# Reshaping a minibinder against a META domain-containing protein

Our target was a META domain-containing protein from Gammaproteobacteria.

Target sequence: MKLSSKSLLAATVSAIVLAGCASHKEKPVTSEDLQSHRWELVKIDDKAVKTDAQSPTPFLQIGDKMTASGNAGCNNFFGQGLVEDSKFRIEKLALTMKLCLGDVMDSETIVQQSLSEWNKLSLNKNTLTLKNSAHTLTYKMAK

Starting minibinder sequence: MYYRRRFRVYFFDRDNDEYLLYIVEFITEDGKVTDEDAIQDGIETLRDRGIPNVDFVAIREEQ

Predicted starting complex, target first:
């Protein structure tokens, strides 16, 4: 790909040497961190996920060899989980296509689309965050 | 950098009394993938997960 304009003599003022950068905690999230747990969806972006007695709590479960399964709101899904450089996606995500009432279908669409794309992982104690270019999914580890 | 191609392949599960449909979705950067490749891949994906008797319904490619 070819761009025809160059940035110019943008400032050279970046003489700020920050020795503190090496102290960032950027513990990579690995496949082992995800496996053998059930992750329950608690938020999409900044909005809490509503649940009711007639719908299971949306969840993501990672098993042996990173097999992925769960519920996206109304429909169950499965696929092959992949972790690369603290990013996660489900390859060949398969999902049933039942129709369900209300807002659950909107959030399910977001979950399905997000899980099929690469998501930057963050794990803080029992909270797992998946972030892609459009959405952030927040999961909490179930017992 | 090349484009990402998203396939959504729709199947009917012949063994399900509720007439469930499945969607299998995958993303690839391989420009040589054909619709038939994606359909076959979806069939194999569902079969490997215990859904061996499916009929192809439709395929869509989205950005």
């Amino acid at each position: 790909m070819k761009l025809s304009s160059k940035s110019l003599l943008a400032a050279t003022v970046s003489a700020i040497v920050l020795a503190g950068c090496a102290s960032h905690k950027e513990k990579p999230v690995t496949s082992e961190d995800l496996q053998s747990h059930r992750w329950e969806l608690v938020k999409i972006d900044d909005k809490a996920v509503k649940t009711d007695a007639q719908s299971p709590t949306p969840f993501l479960q990672i098993g042996d060899k990173m097999t992925a399964s769960g519920n996206a709101g109304c429909n169950n899904f499965f696929g092959q989980g992949l972790v690369e450089d603290s990013k996660f996606r489900i390859e060949k995500l398969a999902l049933t296509m039942k129709l369900c009432l209300g807002d659950v279908m909107d959030s399910e669409t977001i979950v399905q689309q997000s899980l099929s794309e690469w998501n930057k992982l963050s794990l803080n104690k029992n909270t797992l965050t998946l972030k892609n270019s459009a959405h952030t999914l927040t999961y909490k580890m179930a017992k | 950098m090349y484009y990402r191609r998203r396939f959504r392949v729709y199947f009917f599960d012949r063994d399900n009394d509720e007439y469930l449909l499945y969607i299998v979705e995958f993303i690839t950067e391989d420009g040589k993938v054909t619709d038939e490749d994606a359909i076959q891949d979806g069939i194999e994906t569902l079969r490997d997960r215990g859904i061996p008797n499916v009929d192809f319904v439709a395929i869509r490619e989205e950005q």

Every structure and binding effect I describe was predicted by a model, and none was measured in an experiment.

## Round 1: Asp41→Ala

Following Asp41→Ala, the binder was predicted to bind more weakly than the starting design, our first baseline. The mutation removed a negative charge from the binder's helix. Neither version could be placed reliably on the target, so I had no contacts to explain the loss, and Asp41 stayed.

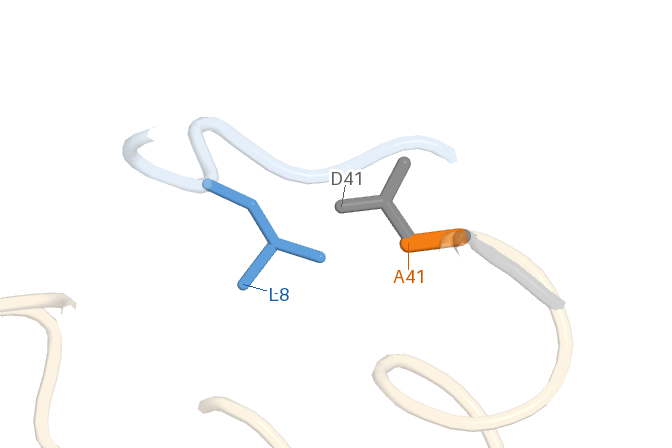
Asp41→Ala with target Leu8, the old binder overlaid on the new pose; in the close-ups, old side chains are gray, new ones orange and target residues blue. The close-ups each come from a single predicted structure, whose polar contacts are dashed; only those that persist from model to model count as bonds in the text.

## Round 2: Tyr10→Phe + Arg49→Ala

My guess, going by the model, was that Tyr10→Phe + Arg49→Ala left binding essentially unchanged. Unlike the baseline, this variant settled into a definite position. Phe10, on the binder's first strand, lay against target Met97, and Ala49, on its helix, met target Phe78. These nonpolar pairings were chemically sensible but brought no clear gain, and neither mutation was kept.

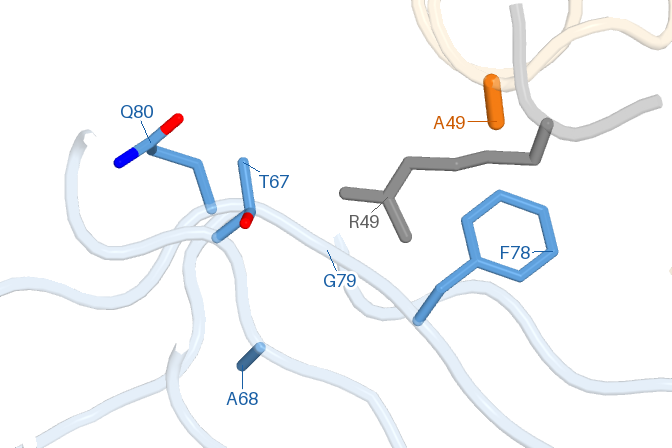
Arg49→Ala, shown with target Ala68, Phe78 and Gly79.

## Round 3: Ile23→Val + Ile27→Arg

Think of Ile23→Val + Ile27→Arg as roughly neutral for predicted binding. Both positions lay on the binder's second strand. Val23 formed a backbone hydrogen bond with target Leu95 and nestled against that residue and Met97. Arg27 reached target Ser116 and Glu117, hydrogen bonding to the serine's backbone. Why these contacts gave no advantage over the poorly placed baseline was unclear, and the starting design remained.

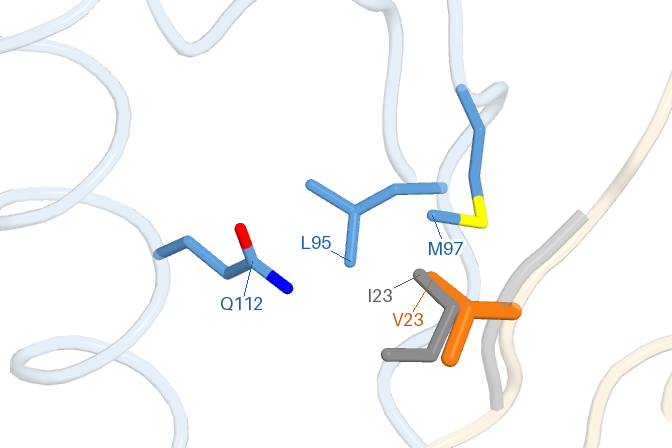
Ile23→Val, shown with target Leu95, Met97 and Gln112.

## Round 4: Glu25→Asp

Introduced into the binder, Glu25→Asp compromised the predicted affinity. This second-strand side chain kept its charge but became one carbon shorter. Aspartate generally suits strands less well than glutamate, which may have mattered, but neither complex was certain enough to test that idea. The mutation was dropped.

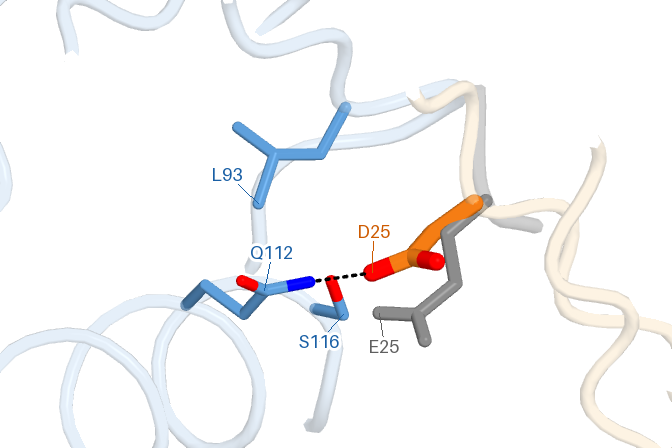
Glu25→Asp, shown with target Leu93, Gln112 and Ser116.

## Round 5: Ile23→Ser

In the model, the Ile23→Ser variant looked like neither a better nor a worse binder than the baseline. Like valine before it, Ser23 bonded to the backbone of target Leu95 and touched Met97, although it lacked valine's packing against Leu95. Notice that a bond between backbones can survive quite different side chains. Ile23 stayed.

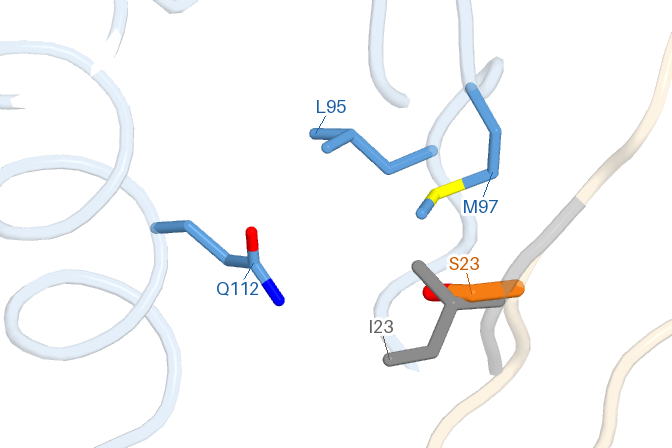
Ile23→Ser, shown with target Leu95, Met97 and Gln112.

## Round 6: Ile27→Thr

Following Ile27→Thr, the binder was expected to hold the target more weakly. Threonine preserved the branched shape at this second-strand position while making it smaller and more polar. With no dependable placement for either design, the cause remained open, and the baseline stood.

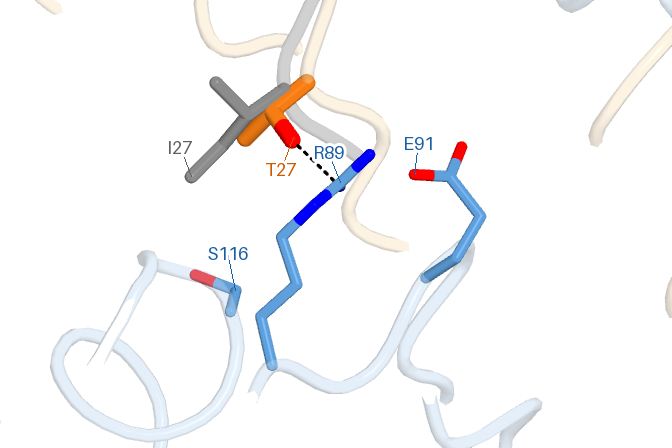
Ile27→Thr with target Arg89, Glu91 and Ser116, the old binder overlaid on the new pose.

## Round 7: Arg6→Tyr + Tyr22→Trp

My reading of the prediction was that Arg6→Tyr + Tyr22→Trp strengthened binding greatly. Where the baseline had found no settled position, this binder docked with Trp22, on its second strand, against target Lys92, Leu93 and Ala94. A broad aromatic ring can cover such a patch, including the hydrocarbon part of a lysine.

Tyr6, on the first strand, made no lasting contact. That pointed toward the tryptophan, although this round alone could not separate the mutations. Both entered the new baseline.

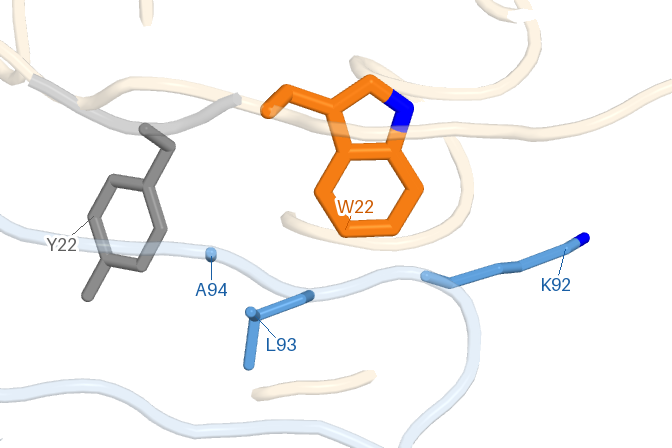
Tyr22→Trp with target Lys92, Leu93 and Ala94, the old binder overlaid on the new pose.

## Round 8: Leu21→Lys

Think of Leu21→Lys as a neutral mutation for modelled binding. Binder Leu21 had paired its backbone with target Leu95 and leaned on Met97. Lysine did both and added a hydrogen bond to target Gln112. Perhaps the cost of drawing a charged group out of water offset that bond. The baseline kept Leu21.

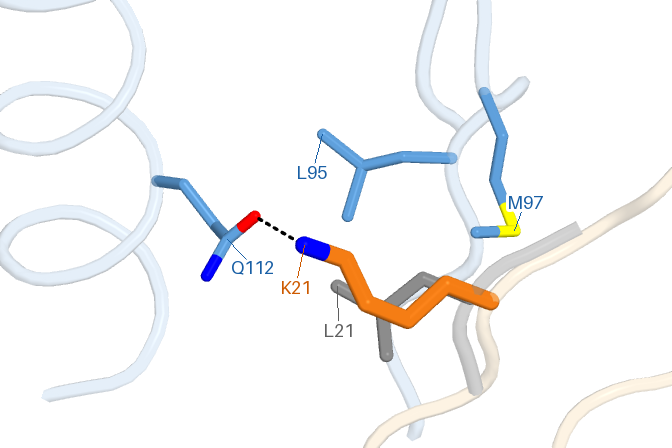
Leu21→Lys, shown with target Leu95, Met97 and Gln112.

## Round 9: Tyr19→Phe

Introduced into the binder's second strand, Tyr19→Phe left the computed affinity about the same. Either residue rested against target Met97 and shared a backbone hydrogen bond with it, so I inferred that the tyrosine hydroxyl contributed little here. Tyr19 was retained.

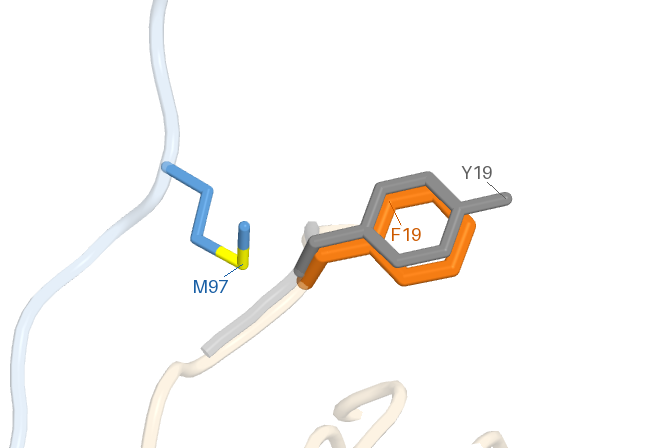
Tyr19→Phe, shown with target Met97.

## Round 10: Tyr6→Arg

The Tyr6→Arg variant looked like a better binder than the baseline in the prediction. Tyrosine had found no steady partner, whereas the restored arginine hydrogen bonded to target Ser116, plausibly helped by its long, flexible reach.

This became the baseline, and it also resolved round 7. Only Trp22 now differed from the start, so that earlier gain belonged to the tryptophan.

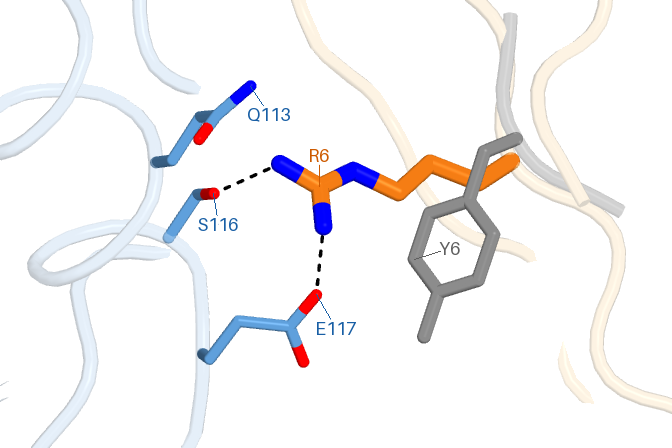
Tyr6→Arg, shown with target Gln113, Ser116 and Glu117.

## Round 11: Trp22→Phe

Following Trp22→Phe, the binder was predicted to bind far more strongly, and it became the baseline. Tryptophan had covered target Lys92, Leu93 and Ala94, but phenylalanine kept only Lys92. Binder Ile23 also lost its packing against target Leu93.

The contacts, then, did not explain the gain. The starting tyrosine and the tryptophan both carried a polar group that phenylalanine lacked, so one possibility was that this site preferred a compact, wholly nonpolar ring.

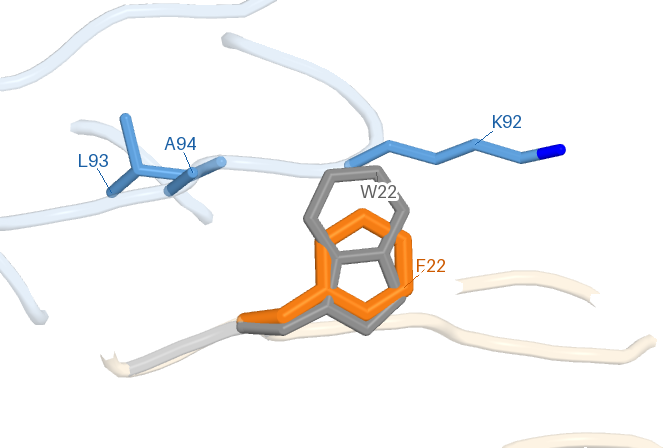
Trp22→Phe, shown with target Lys92, Leu93 and Ala94.

## Round 12: Phe22→Tyr + Glu44→Arg

My guess from the model was that Phe22→Tyr + Glu44→Arg weakened binding severely. In the baseline, Phe22 had rested on target Lys92, while Glu44, on the binder's helix, had no regular partner. The variant could no longer be docked with any certainty and was set aside.

The charge reversal may have contributed, but I suspected the tyrosine. Its hydroxyl was, after all, the only difference between the starting design and this baseline.

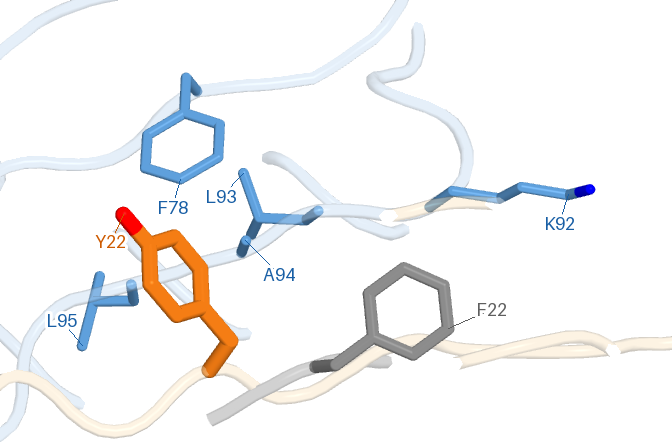
Phe22→Tyr with target Phe78 and Lys92 through Leu95, the variant overlaid on the earlier design's pose.

## Round 13: Glu18→Asp + Leu21→Ser + Leu46→Ser

Think of Glu18→Asp + Leu21→Ser + Leu46→Ser as a major downgrade to predicted binding. Each binder side chain shrank and lost its packing: position 18 against target Thr96, position 21 against Met97, and helix position 46 against Phe78. Ser21 still bonded to the backbone of target Leu95.

Nearby, binder Leu20 let go of target Thr96, and binder Phe22 and Val24 left target Lys92. New contacts, from Phe22 to target Ala94 and from Arg49 to the backbone of target Glu91, evidently did not compensate. Lost packing seemed the likely cause, though I could not blame any single mutation. None was kept.

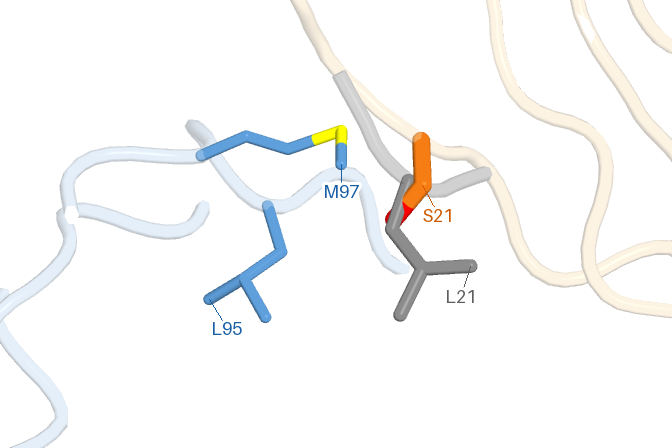
Leu21→Ser, shown with target Leu95 and Met97.

## Round 14: Phe22→Tyr + Ile23→Tyr + Pro52→Asp

Introduced together, Phe22→Tyr + Ile23→Tyr + Pro52→Asp badly compromised the computed affinity. The binder's second strand slid along the target by two residues. Its position 23 switched backbone partners from target Leu93 to Leu95, its Leu21 moved from Leu95 to Met97, and its Glu25 took over Leu93. Binder Tyr19 lost target Met97 altogether, and the ring at 22 moved from target Lys92 to Thr96. Loop position 52 had no stable contact either way.

We saw position 23 opposite target Leu95 in rounds 3 and 5, also with Tyr22. That hinted that the tyrosine disfavored the baseline's alignment, although the other mutations could have contributed. The baseline stood.

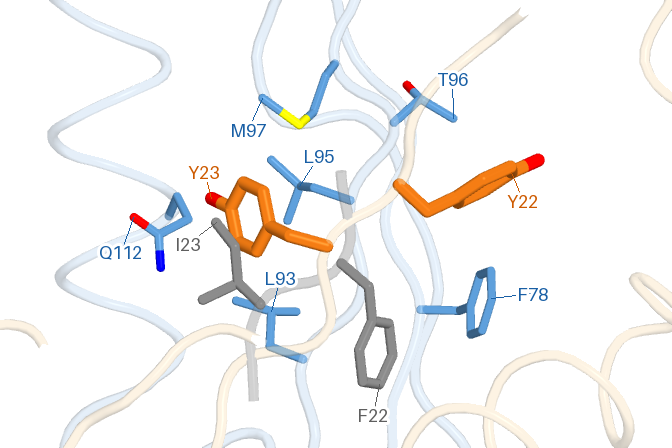
Ile23→Tyr + Phe22→Tyr with target Leu93, Leu95, Thr96, Met97 and Gln112, the old binder overlaid on the new pose.

## Round 15: Leu20→Trp + Phe26→Tyr + Asp37→Gln

As modelled, the Leu20→Trp + Phe26→Tyr + Asp37→Gln variant looked like a better binder than the baseline. On the second strand, Leu20 had touched only target Thr96, whereas Trp20 spread across Phe78, Ala94, Leu95 and Thr96. Strand position 26 and helix position 37 made no persistent contact before or after.

There were losses too. Target Lys92 gave up its packing with binder Val24 and its salt bridge with binder Asp41, and binder Arg49 left target Gly79. A large ring covering a mostly nonpolar patch was my likeliest explanation for the gain, but Trp20 was never tested alone. All three mutations were carried forward.

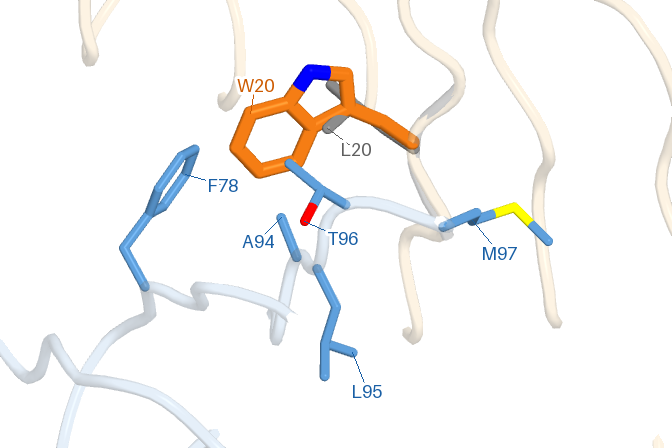
Leu20→Trp, shown with target Phe78 and Ala94 through Met97.

## Round 16: Arg8→Ser

Following Arg8→Ser, the binder was expected to bind about as strongly as before. Arg8, on the first strand, had only grazed target Gln112, so there was probably little to lose when serine gave up that contact. The baseline was unchanged.

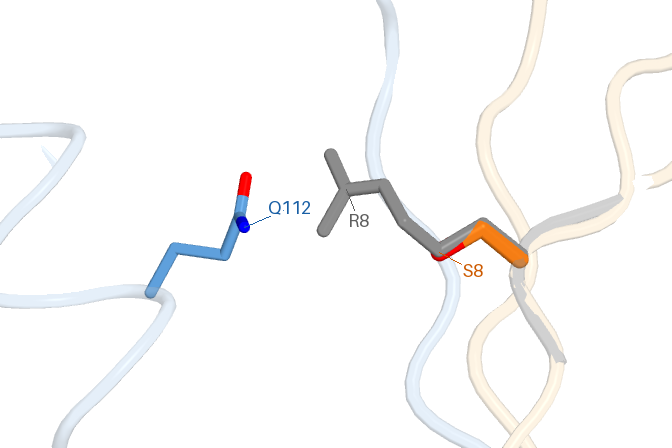
Arg8→Ser, shown with target Gln112.

## Round 17: Phe22→Ser + Glu25→His + Ile51→Val

My reading was that Phe22→Ser + Glu25→His + Ile51→Val sharply weakened predicted binding. Position 22 lost its ring against target Lys92 and merely brushed Leu93 and Ala94. In a binder loop, Val51 no longer reached target Phe78 as isoleucine had, and binder Ile23 came away from target Gln112.

Where Glu25 had skimmed target Arg89, His25 bonded to it through its own backbone and also bonded to the backbone of target Ser116. Binder Asp41 gained contact with target Lys92. I inferred that these additions could not replace the lost packing, though the mutations' effects were not separable. The variant was dropped.

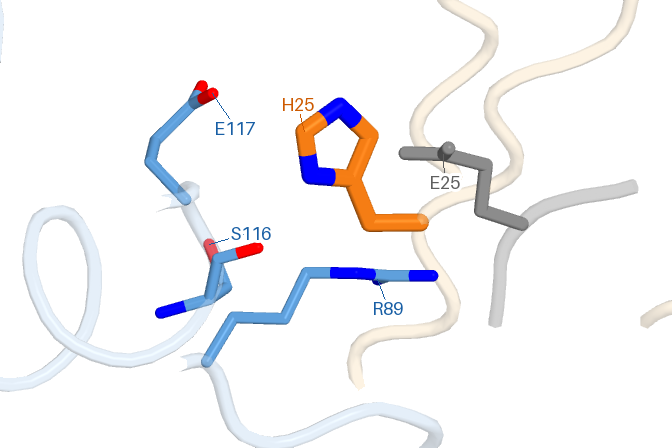
Glu25→His, shown with target Arg89, Ser116 and Glu117.

## Round 18: Arg8→Gln

Think of Arg8→Gln as about neutral for computed binding. Glutamine, like serine, lost the arginine's glancing contact with target Gln112, again suggesting that this binder position mattered little. Arg8 stayed.

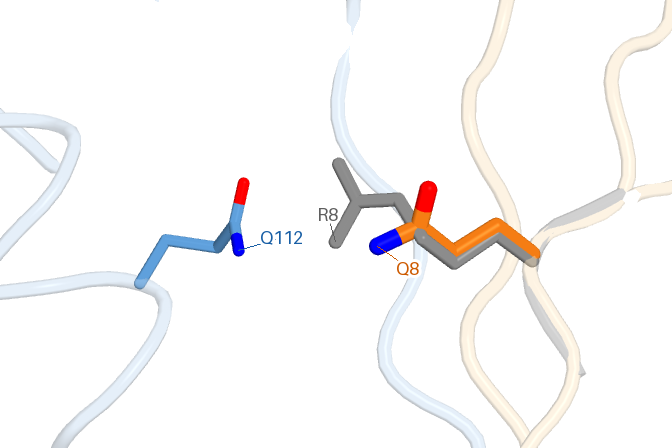
Arg8→Gln, shown with target Gln112.

## What the predictions favored

The best design came from round 15 and carried Leu20→Trp + Tyr22→Phe + Phe26→Tyr + Asp37→Gln. It was predicted to bind far better than the start, with a confidently modelled interface.

Final minibinder sequence: MYYRRRFRVYFFDRDNDEYWLFIVEYITEDGKVTDEQAIQDGIETLRDRGIPNVDFVAIREEQ

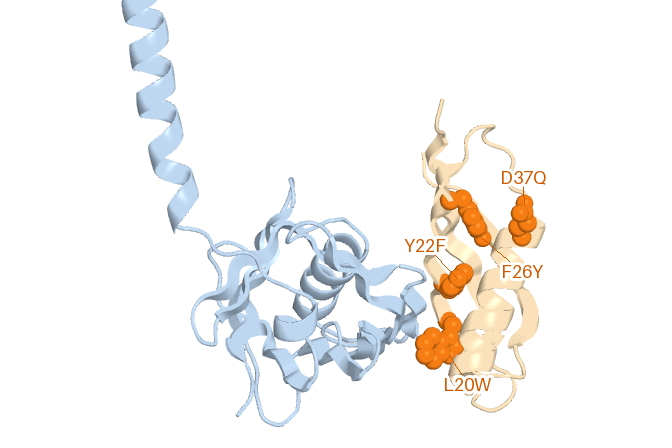
The whole final complex, with the target pale blue, the binder pale orange and the side chains that differ from the start as orange spheres.

So what did this target want? The predictions favored a binder strand laid alongside the target's own, with the backbones of binder Tyr19, Leu21 and Ile23 bonded to target Met97, Leu95 and Leu93, respectively. The clearest side-chain preference was phenylalanine at 22, against target Lys92, ahead of tryptophan and far ahead of tyrosine. Arginine at 6, reaching target Ser116, was preferred to tyrosine, and a large aromatic at 20 probably helped.

Around that core, binder Tyr10, Tyr19 and Leu21 covered target Met97, binder Glu18 met target Thr96, and binder Arg49 and Ile51 joined Trp20 on target Phe78. There was room for phenylalanine at 19, lysine at 21, and serine or glutamine at 8.

The predictions argued against tyrosine at 22, against combinations that slid the strand out of alignment, and against those that trimmed nonpolar side chains at 21, 22, 46 or 51. In those trimmed variants, new hydrogen bonds elsewhere did not rescue predicted binding.